A lone tyrosine, set on a helix among lysine and arginine side chains, marks the site where a nanobody is modelled against a DUF1318 domain-containing protein from Enterobacterales. All structures and binding effects here are computed rather than measured, and may be mistaken.

Target: MSTLFKAGKFRTGVAALTLMVSSSAFALTLDEAKQQGLAGETFSGYIAPVESAASRDDVKKLVKEINVARSQKYSELAQGNRMKADEVAKIAGQKLVTRAAKGEYVLGINGQWLKK

Starting nanobody: EVQLVESGGGVVQPGRSLRLSCAASGFTDDPLAMHWVRQAPGKGLEWIGNIQSLGTTNYNPSLKSLVTISRDDSTNTLYLQMNSLRAEDTAIYYCARVGLHIDSSEQDMHATISWGKGTLVTVSS

Folding the sequences together gives this model.
């Protein structure tokens, strides 16, 4: 007997609709992705999915969102300081790779993932 | 305790060359770039050029043929070589350092600028 049935009309709109809101509230975060080995810093200044996680939709979405925001920030910093955006990104990437926490993955210059 | 100290200024005859230095100390972050900027008497700031942390240089197009920026990483010293000096090159010359700050969330980033006190160059016969 499997019965999820609606309890009534939306005065309780009920646990099912709350689930939709909850899904939005539980989007993968950068901290979570790094701690779980799903994504990591690269020397380019952009995060990348760790190879085993690259097909996950939540990882792809996070990587895109973070990197779009970073690209915009690198462009702003570059323009404000008469620099090229890709050079700002590489400087930031070196700092982010260097300070990655123990147990986090970073992408080495040889293209291989390294666990810190 | 961060410091940028320019030196090498003074009185110099037109047509001569001069090298300015800017010694950096006390910084705990890595630079994004270091800049040379000058201010002639009664004028606004004029950007001369920069050297970026990875070694790329960029110059004000009007000064490009007259100046060279270089860096000695072992001494944390920025240099400005100026050639064929003219009376209009009389100015206070400043170095500026741009450092990158990235917060602990790795999602907030900003640049900080530190300025030297300047060194006076007077081009006069």
């Amino acid at each position: 007997m499997s019965t999820l049935f609606k309890a009534g009309k939306f005065r309780t709109g009920v646990a099912a609709l709350t689930l939709m809101v909850s899904s939005s509230a539980f989007a993968l975060t950068l901290d979570e992705a790094k701690q779980q080995g799903l994504a990591g810093e690269t020397f380019s200044g952009y995060i990348a999915p760790v190879e085993s996680a690259a097909s996950r939709d939540d990882v792809k979405k996070l990587v895109k969102e973070i990197n779009v925001a970073r690209s915009q920030k690198y462009s702003e910093l570059a323009q404000g300081n008469r620099m090229k955006a890709d050079e700002v990104a590489k400087i930031a990437g070196q700092k982010l790779v260097t300070r990655a926490a123990k147990g986090e993955y970073v992408l080495g210059i040889n293209g291989q993932w390294l666990k810190k | 305790e961060v410091q940028l100290v320019e030196s090498g200024g003074g009185v110099v005859q037109p047509g001569r060359s001069l090298r300015l230095s800017c010694a950096a100390s006390g910084f705990t972050d890595d630079p994004l770039a270091m800049h040379w900027v000058r201010q002639a008497p009664g004028k606004g700031l004029e950007w001369i050029g920069n050297i970026q942390s990875l070694g790329t240089t960029n110059y004000n197009p009007s000064l490009k043929s007259l100046v060279t920026i270089s860096r000695d990483d072992s001494t944390n010293t920025l240099y400005l070589q100026m050639n064929s000096l003219r009376a209009e090159d009389t100015a206070i010359y400043y170095c500026a350092r741009v450092g990158l700050h990235i917060d602990s969330s790795e999602q907030d980033m900003h640049a900080t600028i530190s300025w030297g006190k300047g060194t006076l160059v007077t081009v006069s016969s």

Numbering is sequential along each chain, not by an antibody scheme. Of the binder's three recognition loops, CDR1 and CDR2 face the target from Asn81 to Ile91, while CDR3 reaches across the helices bearing Tyr74 and Leu96. Each variant is built from and compared with the incumbent, the best design so far, and only an improvement is carried forward.

Problem: Might Asn50 to Ile with Leu100 to Arg be expected to bind more poorly?

Solution: Yes, far poorer binding is expected. In the incumbent, CDR2's Asn50 hydrogen-bonds to the backbone of target Asn81 and Arg82, and CDR3's Leu100 rests against target Ala92 and Lys95. Isoleucine cannot make those bonds, and arginine may be repelled by Lys95, but the variant cannot be placed reliably and neither replacement can be singled out.

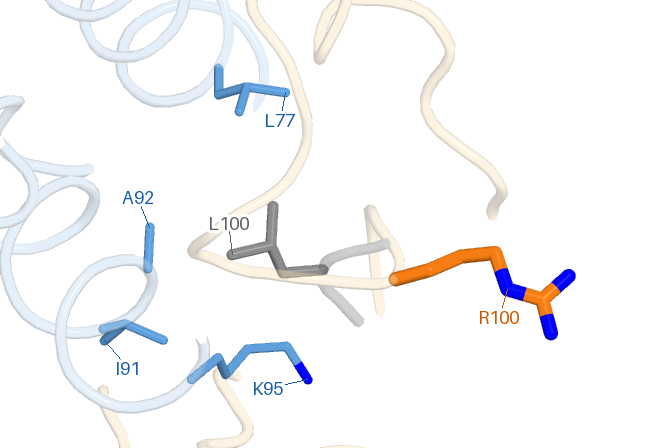
Leu100 to Arg, laid onto the earlier pose, with the old side chain gray, the new orange, and target Leu77, Ile91, Ala92 and Lys95 blue. Throughout, dashed lines are the polar contacts of just the one model drawn; a bond that most other predictions lack is treated as absent in the text.

Problem: How is His110 to Phe expected to compare with the incumbent?

Solution: Predicted binding is comparable. Either ring at this CDR3 position only grazes target Leu77, so there seems little to gain or lose.

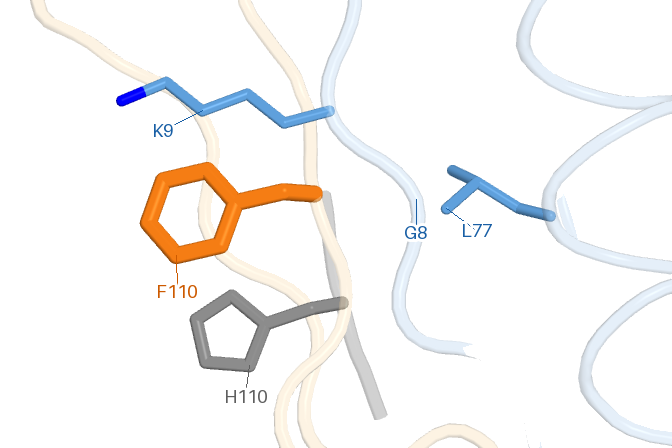
His110 to Phe, with target Gly8, Lys9 and Leu77.

Problem: If the binder carries Ile102 to Tyr, does predicted binding get stronger?

Solution: No, it is predicted to weaken. CDR3's Ile102 nestles among target Ala92, Lys95, Leu96 and Arg99, with its backbone hydrogen-bonded to Arg99. Tyrosine keeps only the Leu96 contact, suggesting that its ring fits poorly here.

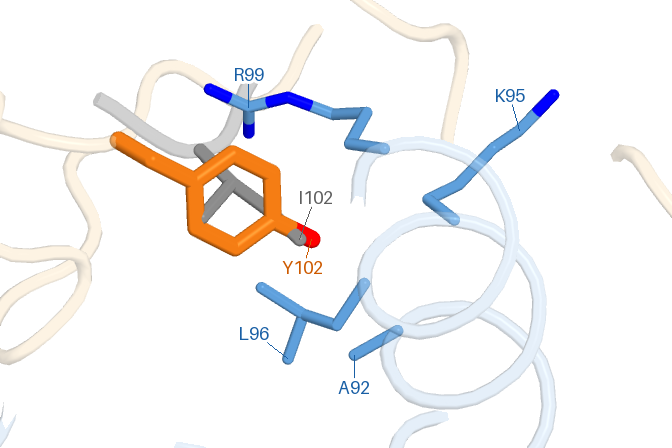
Ile102 to Tyr, with target Ala92, Lys95, Leu96 and Arg99.

Problem: Does Met109 to Glu reduce modelled binding?

Solution: Yes, modelled binding falls. CDR3's Met109 lies against target Arg70, Lys73 and Tyr74, whereas glutamate keeps only Lys73. The pose shifts, and binder Glu106 loses its bonds to target Lys34 and Arg70. Although this patch is positively charged, its carbon chains and ring apparently prefer a nonpolar partner.

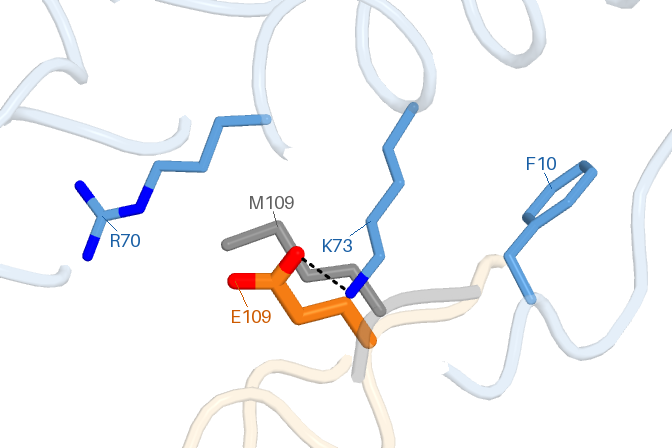
Met109 to Glu, with the old binder laid onto the new pose beside target Phe10, Arg70 and Lys73.

Problem: Could Leu32 to Glu with Gly55 to Asp boost binding?

Solution: No, the pair reduces predicted binding. CDR1's Leu32 touches target Met83 and Ile91, nonpolar contacts that glutamate gives up. CDR2's position 55 has no lasting contact either way, but its neighbour Leu54 loses target Lys90 and Ile91. Either new charge could be responsible.

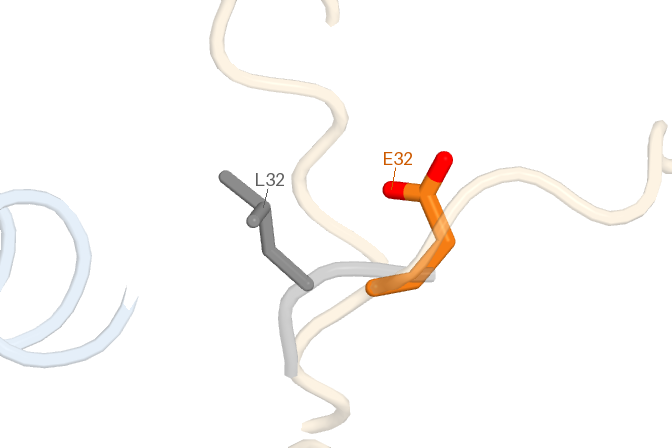
Leu32 to Glu, with the old binder laid onto the new pose and no target residue near enough to draw.

Problem: Would you expect Leu32 to Val with Asn50 to Gly to help the binder engage?

Solution: No, predicted engagement seems unaffected. Valine still reaches target Met83 and Ile91. Glycine forfeits Asn50's hydrogen bonds, but binder His35 and Gln52 gain bonds to the target backbone, and binder Asp29 forms a salt bridge with target Lys95, perhaps compensating.

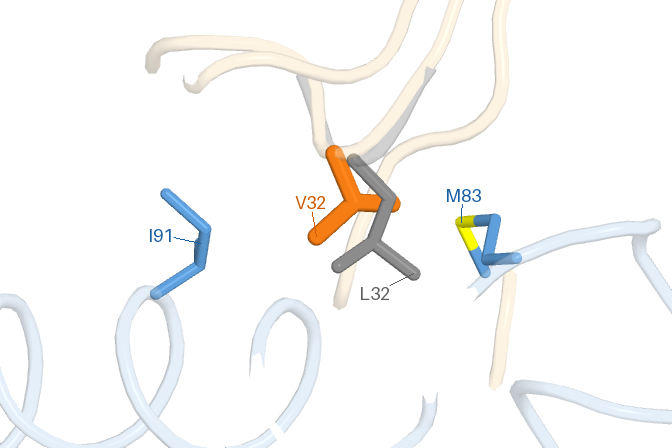
Leu32 to Val, with the old binder laid onto the new pose beside target Met83 and Ile91.

Problem: Might the Leu32 to Ile variant be expected to bind more poorly?

Solution: No, similar binding is expected. Isoleucine loses target Met83 but keeps Ile91, so this CDR1 position appears to accept several branched nonpolar shapes.

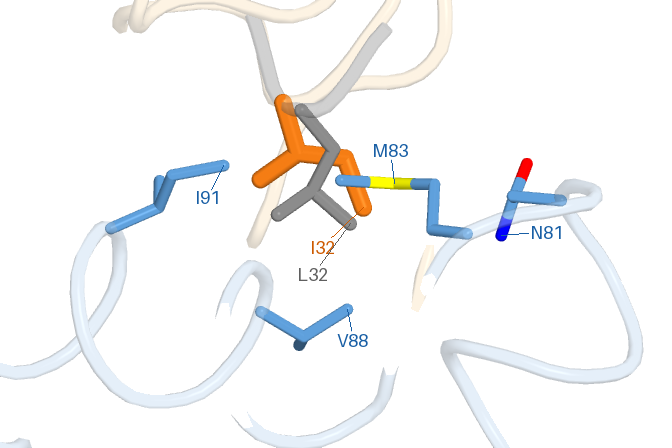
Leu32 to Ile, with target Asn81, Met83, Val88 and Ile91.

Problem: What is the expected outcome of Asp103 to Gln?

Solution: Computed binding is comparable to the incumbent's. This CDR3 residue bonds to target Arg99 through its backbone, which glutamine can also do. Binder Glu106 loses its bond to target Arg70 without evident cost.

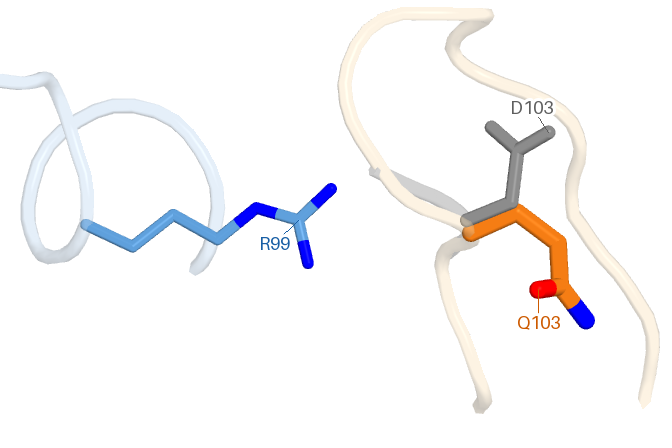
Asp103 to Gln, with target Arg99.

Problem: If the binder carries Asn58 to Arg, does predicted binding get stronger?

Solution: Yes, it is predicted to strengthen, and this variant becomes the incumbent. CDR2's Asn58 merely brushes target Arg82. The longer arginine lies along target Lys84 and forms a salt bridge with target Glu87, which seems to outweigh the nearby like charge of Lys84.

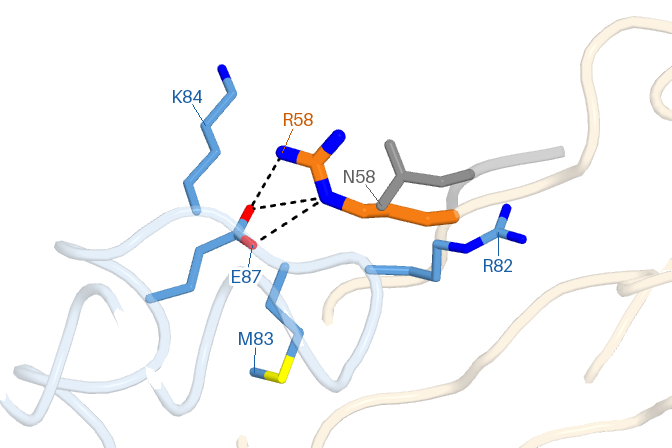
Asn58 to Arg, with target Arg82, Met83, Lys84 and Glu87.

Problem: Does Glu106 to Gly reduce modelled binding?

Solution: No, modelled binding increases, and Gly106 joins Arg58 in the incumbent. This CDR3 glutamate pairs with target Lys34 and touches Leu96, but also sits near the target's negative Asp31. Glycine keeps only the backbone bond to target Arg70, while binder Ser105 and Gln107 pick up target Lys34 and Leu30, respectively. Less repulsion and a more pliable loop are plausible reasons.

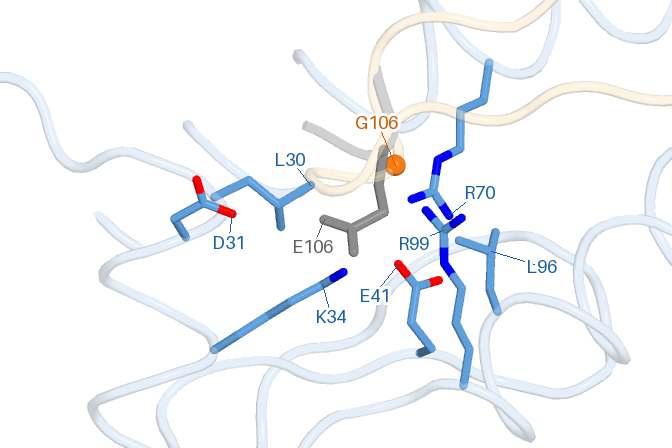
Glu106 to Gly, with target residues including Asp31, Lys34, Glu41, Arg70 and Leu96.

Problem: Could Ile102 to Asn boost binding?

Solution: No, it is predicted to reduce binding. Asparagine hydrogen-bonds to target Lys95 but abandons isoleucine's contacts with Ala92, Leu96 and Arg99. Binder Asp103 and Gly106 also lose their backbone bonds to the target. Similar size is apparently insufficient without a nonpolar surface.

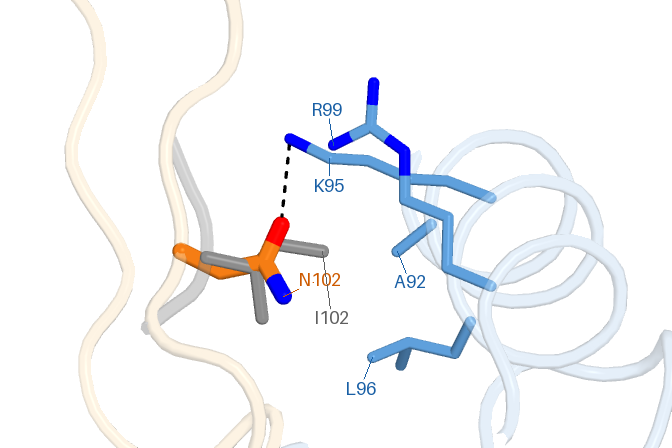
Ile102 to Asn, with target Ala92, Lys95, Leu96 and Arg99.

Problem: Would you expect His110 to Phe to help, now that Arg58 and Gly106 are present?

Solution: No, predicted engagement again seems unaffected. Both rings remain at the fringe of target Leu77, and a few hydrogen bonds come and go elsewhere.

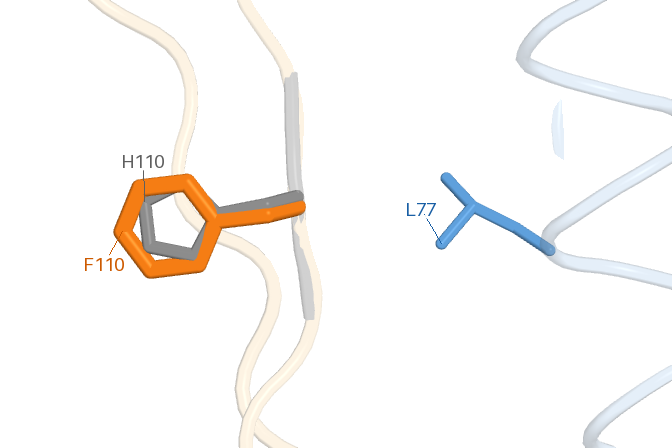
His110 to Phe, with target Leu77.

Problem: Might Leu100 to Met with Met109 to Glu be expected to bind more poorly?

Solution: Yes, far poorer binding is expected. Binder Met100 adds target Ile91 and Lys95 to leucine's Ala92 contact, but Glu109 again loses target Arg70 and Tyr74. Binder Ile102 and Asp103 also lose contacts with target Arg99. Glutamate probably contributes, given its earlier result, but methionine's share is unknown.

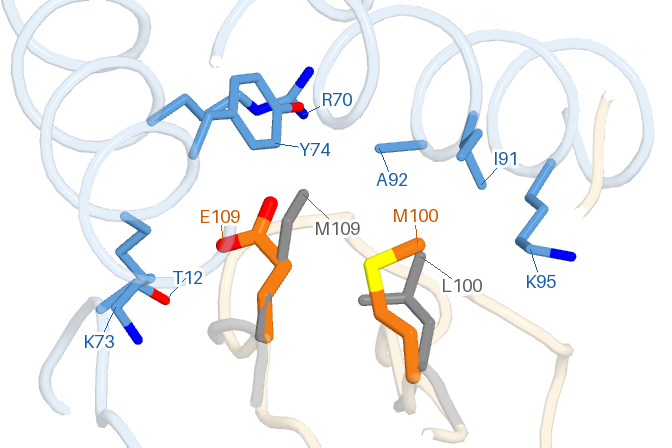
Met109 to Glu and Leu100 to Met, with the old binder laid onto the new pose near target Arg70, Lys73, Tyr74, Ile91, Ala92 and Lys95.

Problem: How is Gly106 to Trp with Met109 to Asp expected to fare?

Solution: Predicted binding is impaired. Tryptophan takes over methionine's contacts with target Arg70, Lys73 and Tyr74, and aspartate forms a salt bridge with Lys73. However, binder Leu100 and Ile102 no longer press against target Ala92 and Arg99, respectively, so the pair may unsettle the rest of CDR3.

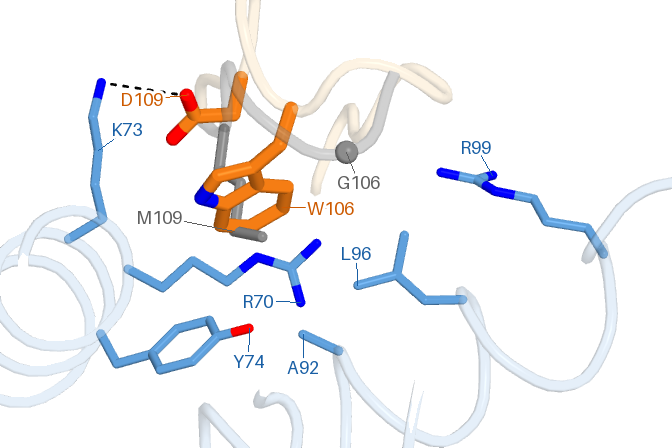
Gly106 to Trp and Met109 to Asp, with target residues including Arg70, Lys73 and Tyr74.

Problem: If the binder carries Ile102 to Trp, does predicted binding get stronger?

Solution: No, it is predicted to weaken. Tryptophan retains target Ala92 and Leu96 but loses Arg99, and binder Leu100 comes away from Ala92. As with tyrosine, the ring is probably too bulky.

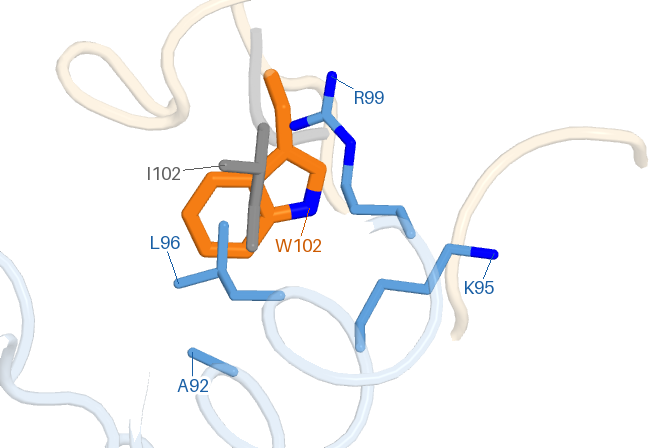
Ile102 to Trp, with the old binder laid onto the new pose beside target Ala92, Lys95, Leu96 and Arg99.

Problem: Does Arg58 to Tyr with Met109 to Gly reduce modelled binding?

Solution: Yes, modelled binding falls sharply. Tyrosine stays against target Lys84 but cannot form the salt bridge with Glu87. Glycine scarcely reaches target Lys73 and loses Arg70 and Tyr74. Two separate patches suffer together, so the cost cannot be apportioned.

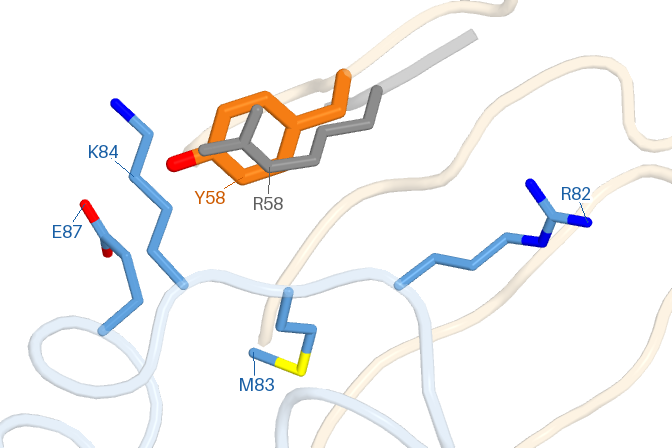
Arg58 to Tyr, with target Arg82, Met83, Lys84 and Glu87.

Problem: Could Gln52 to Arg boost binding?

Solution: No, predicted binding drops. Both residues at this CDR2 position touch target Met83 and Glu87, and arginine turns a hydrogen bond with Glu87 into a salt bridge. These local contacts do not explain the drop, though losses elsewhere, including binder His35's bond to target Asn81, may contribute.

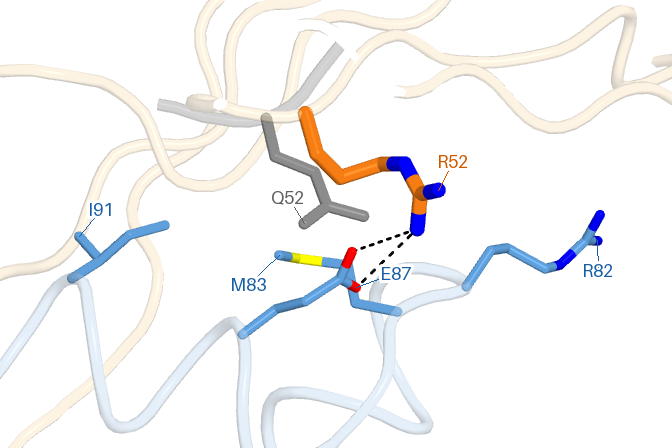
Gln52 to Arg, with target Arg82, Met83, Glu87 and Ile91.

Problem: Would you expect Gly99 to Asp with Met109 to Phe to help the binder engage?

Solution: Yes, the pair is predicted to help, and both replacements are kept. Phenylalanine preserves methionine's contacts with target Arg70, Lys73 and Tyr74 and adds Leu96. Binder Asp29 and Ser104 gain bonds to target Lys95 and Arg99, respectively. Broader nonpolar packing is a plausible reason, but CDR3's Asp99, which like glycine makes no lasting contact, could help by shaping the loop.

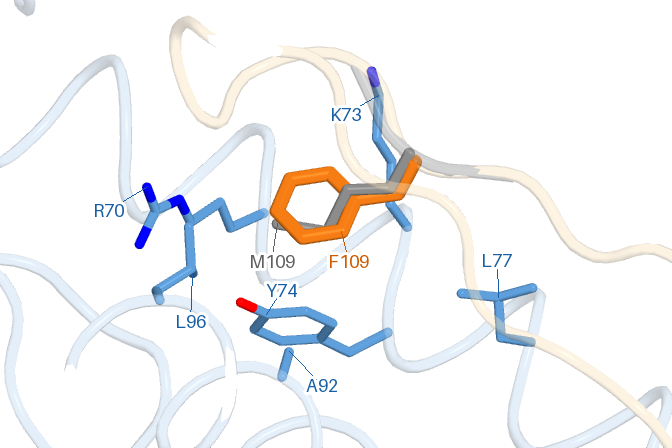
Met109 to Phe, with target Arg70, Lys73, Tyr74, Leu77, Ala92 and Leu96.

The best design overall carries Asn58 to Arg, Gly99 to Asp, Glu106 to Gly and Met109 to Phe. It is predicted to bind far better than the start, with a confidently modelled interface.

Final nanobody: EVQLVESGGGVVQPGRSLRLSCAASGFTDDPLAMHWVRQAPGKGLEWIGNIQSLGTTRYNPSLKSLVTISRDDSTNTLYLQMNSLRAEDTAIYYCARVDLHIDSSGQDFHATISWGKGTLVTVSS

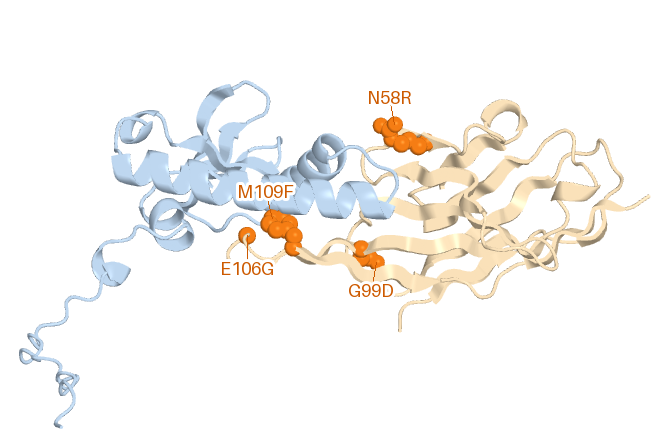
The whole final complex, with the target pale blue, the binder pale orange and side chains that differ from the start as orange spheres.

The predictions favor a binder that lays nonpolar side chains across this target's helices. In CDR3, that means leucine at 100 and isoleucine at 102 around target Ala92, and a large nonpolar residue at 109 against target Arg70, Lys73 and Tyr74. The best design uses phenylalanine there, tested only alongside Asp99. Backbone hydrogen bonds to target Arg70 and Arg99 support the loop, and glycine is preferred to glutamate at binder position 106.

In the other loops, the predictions favor a branched nonpolar residue at 32 near target Ile91, with glutamine at 52 and arginine at 58 sharing target Glu87. Binder positions 103 and 110 tolerate the replacements tried. The predictions argue against aromatic rings or asparagine at 102, arginine at 52 and glutamate at 109. Less certainly, because each appears only in a pair, they also disfavor aspartate or glycine at 109, glutamate at 32 and arginine at 100. A charge that complements the target seems a poor trade when it costs nonpolar packing.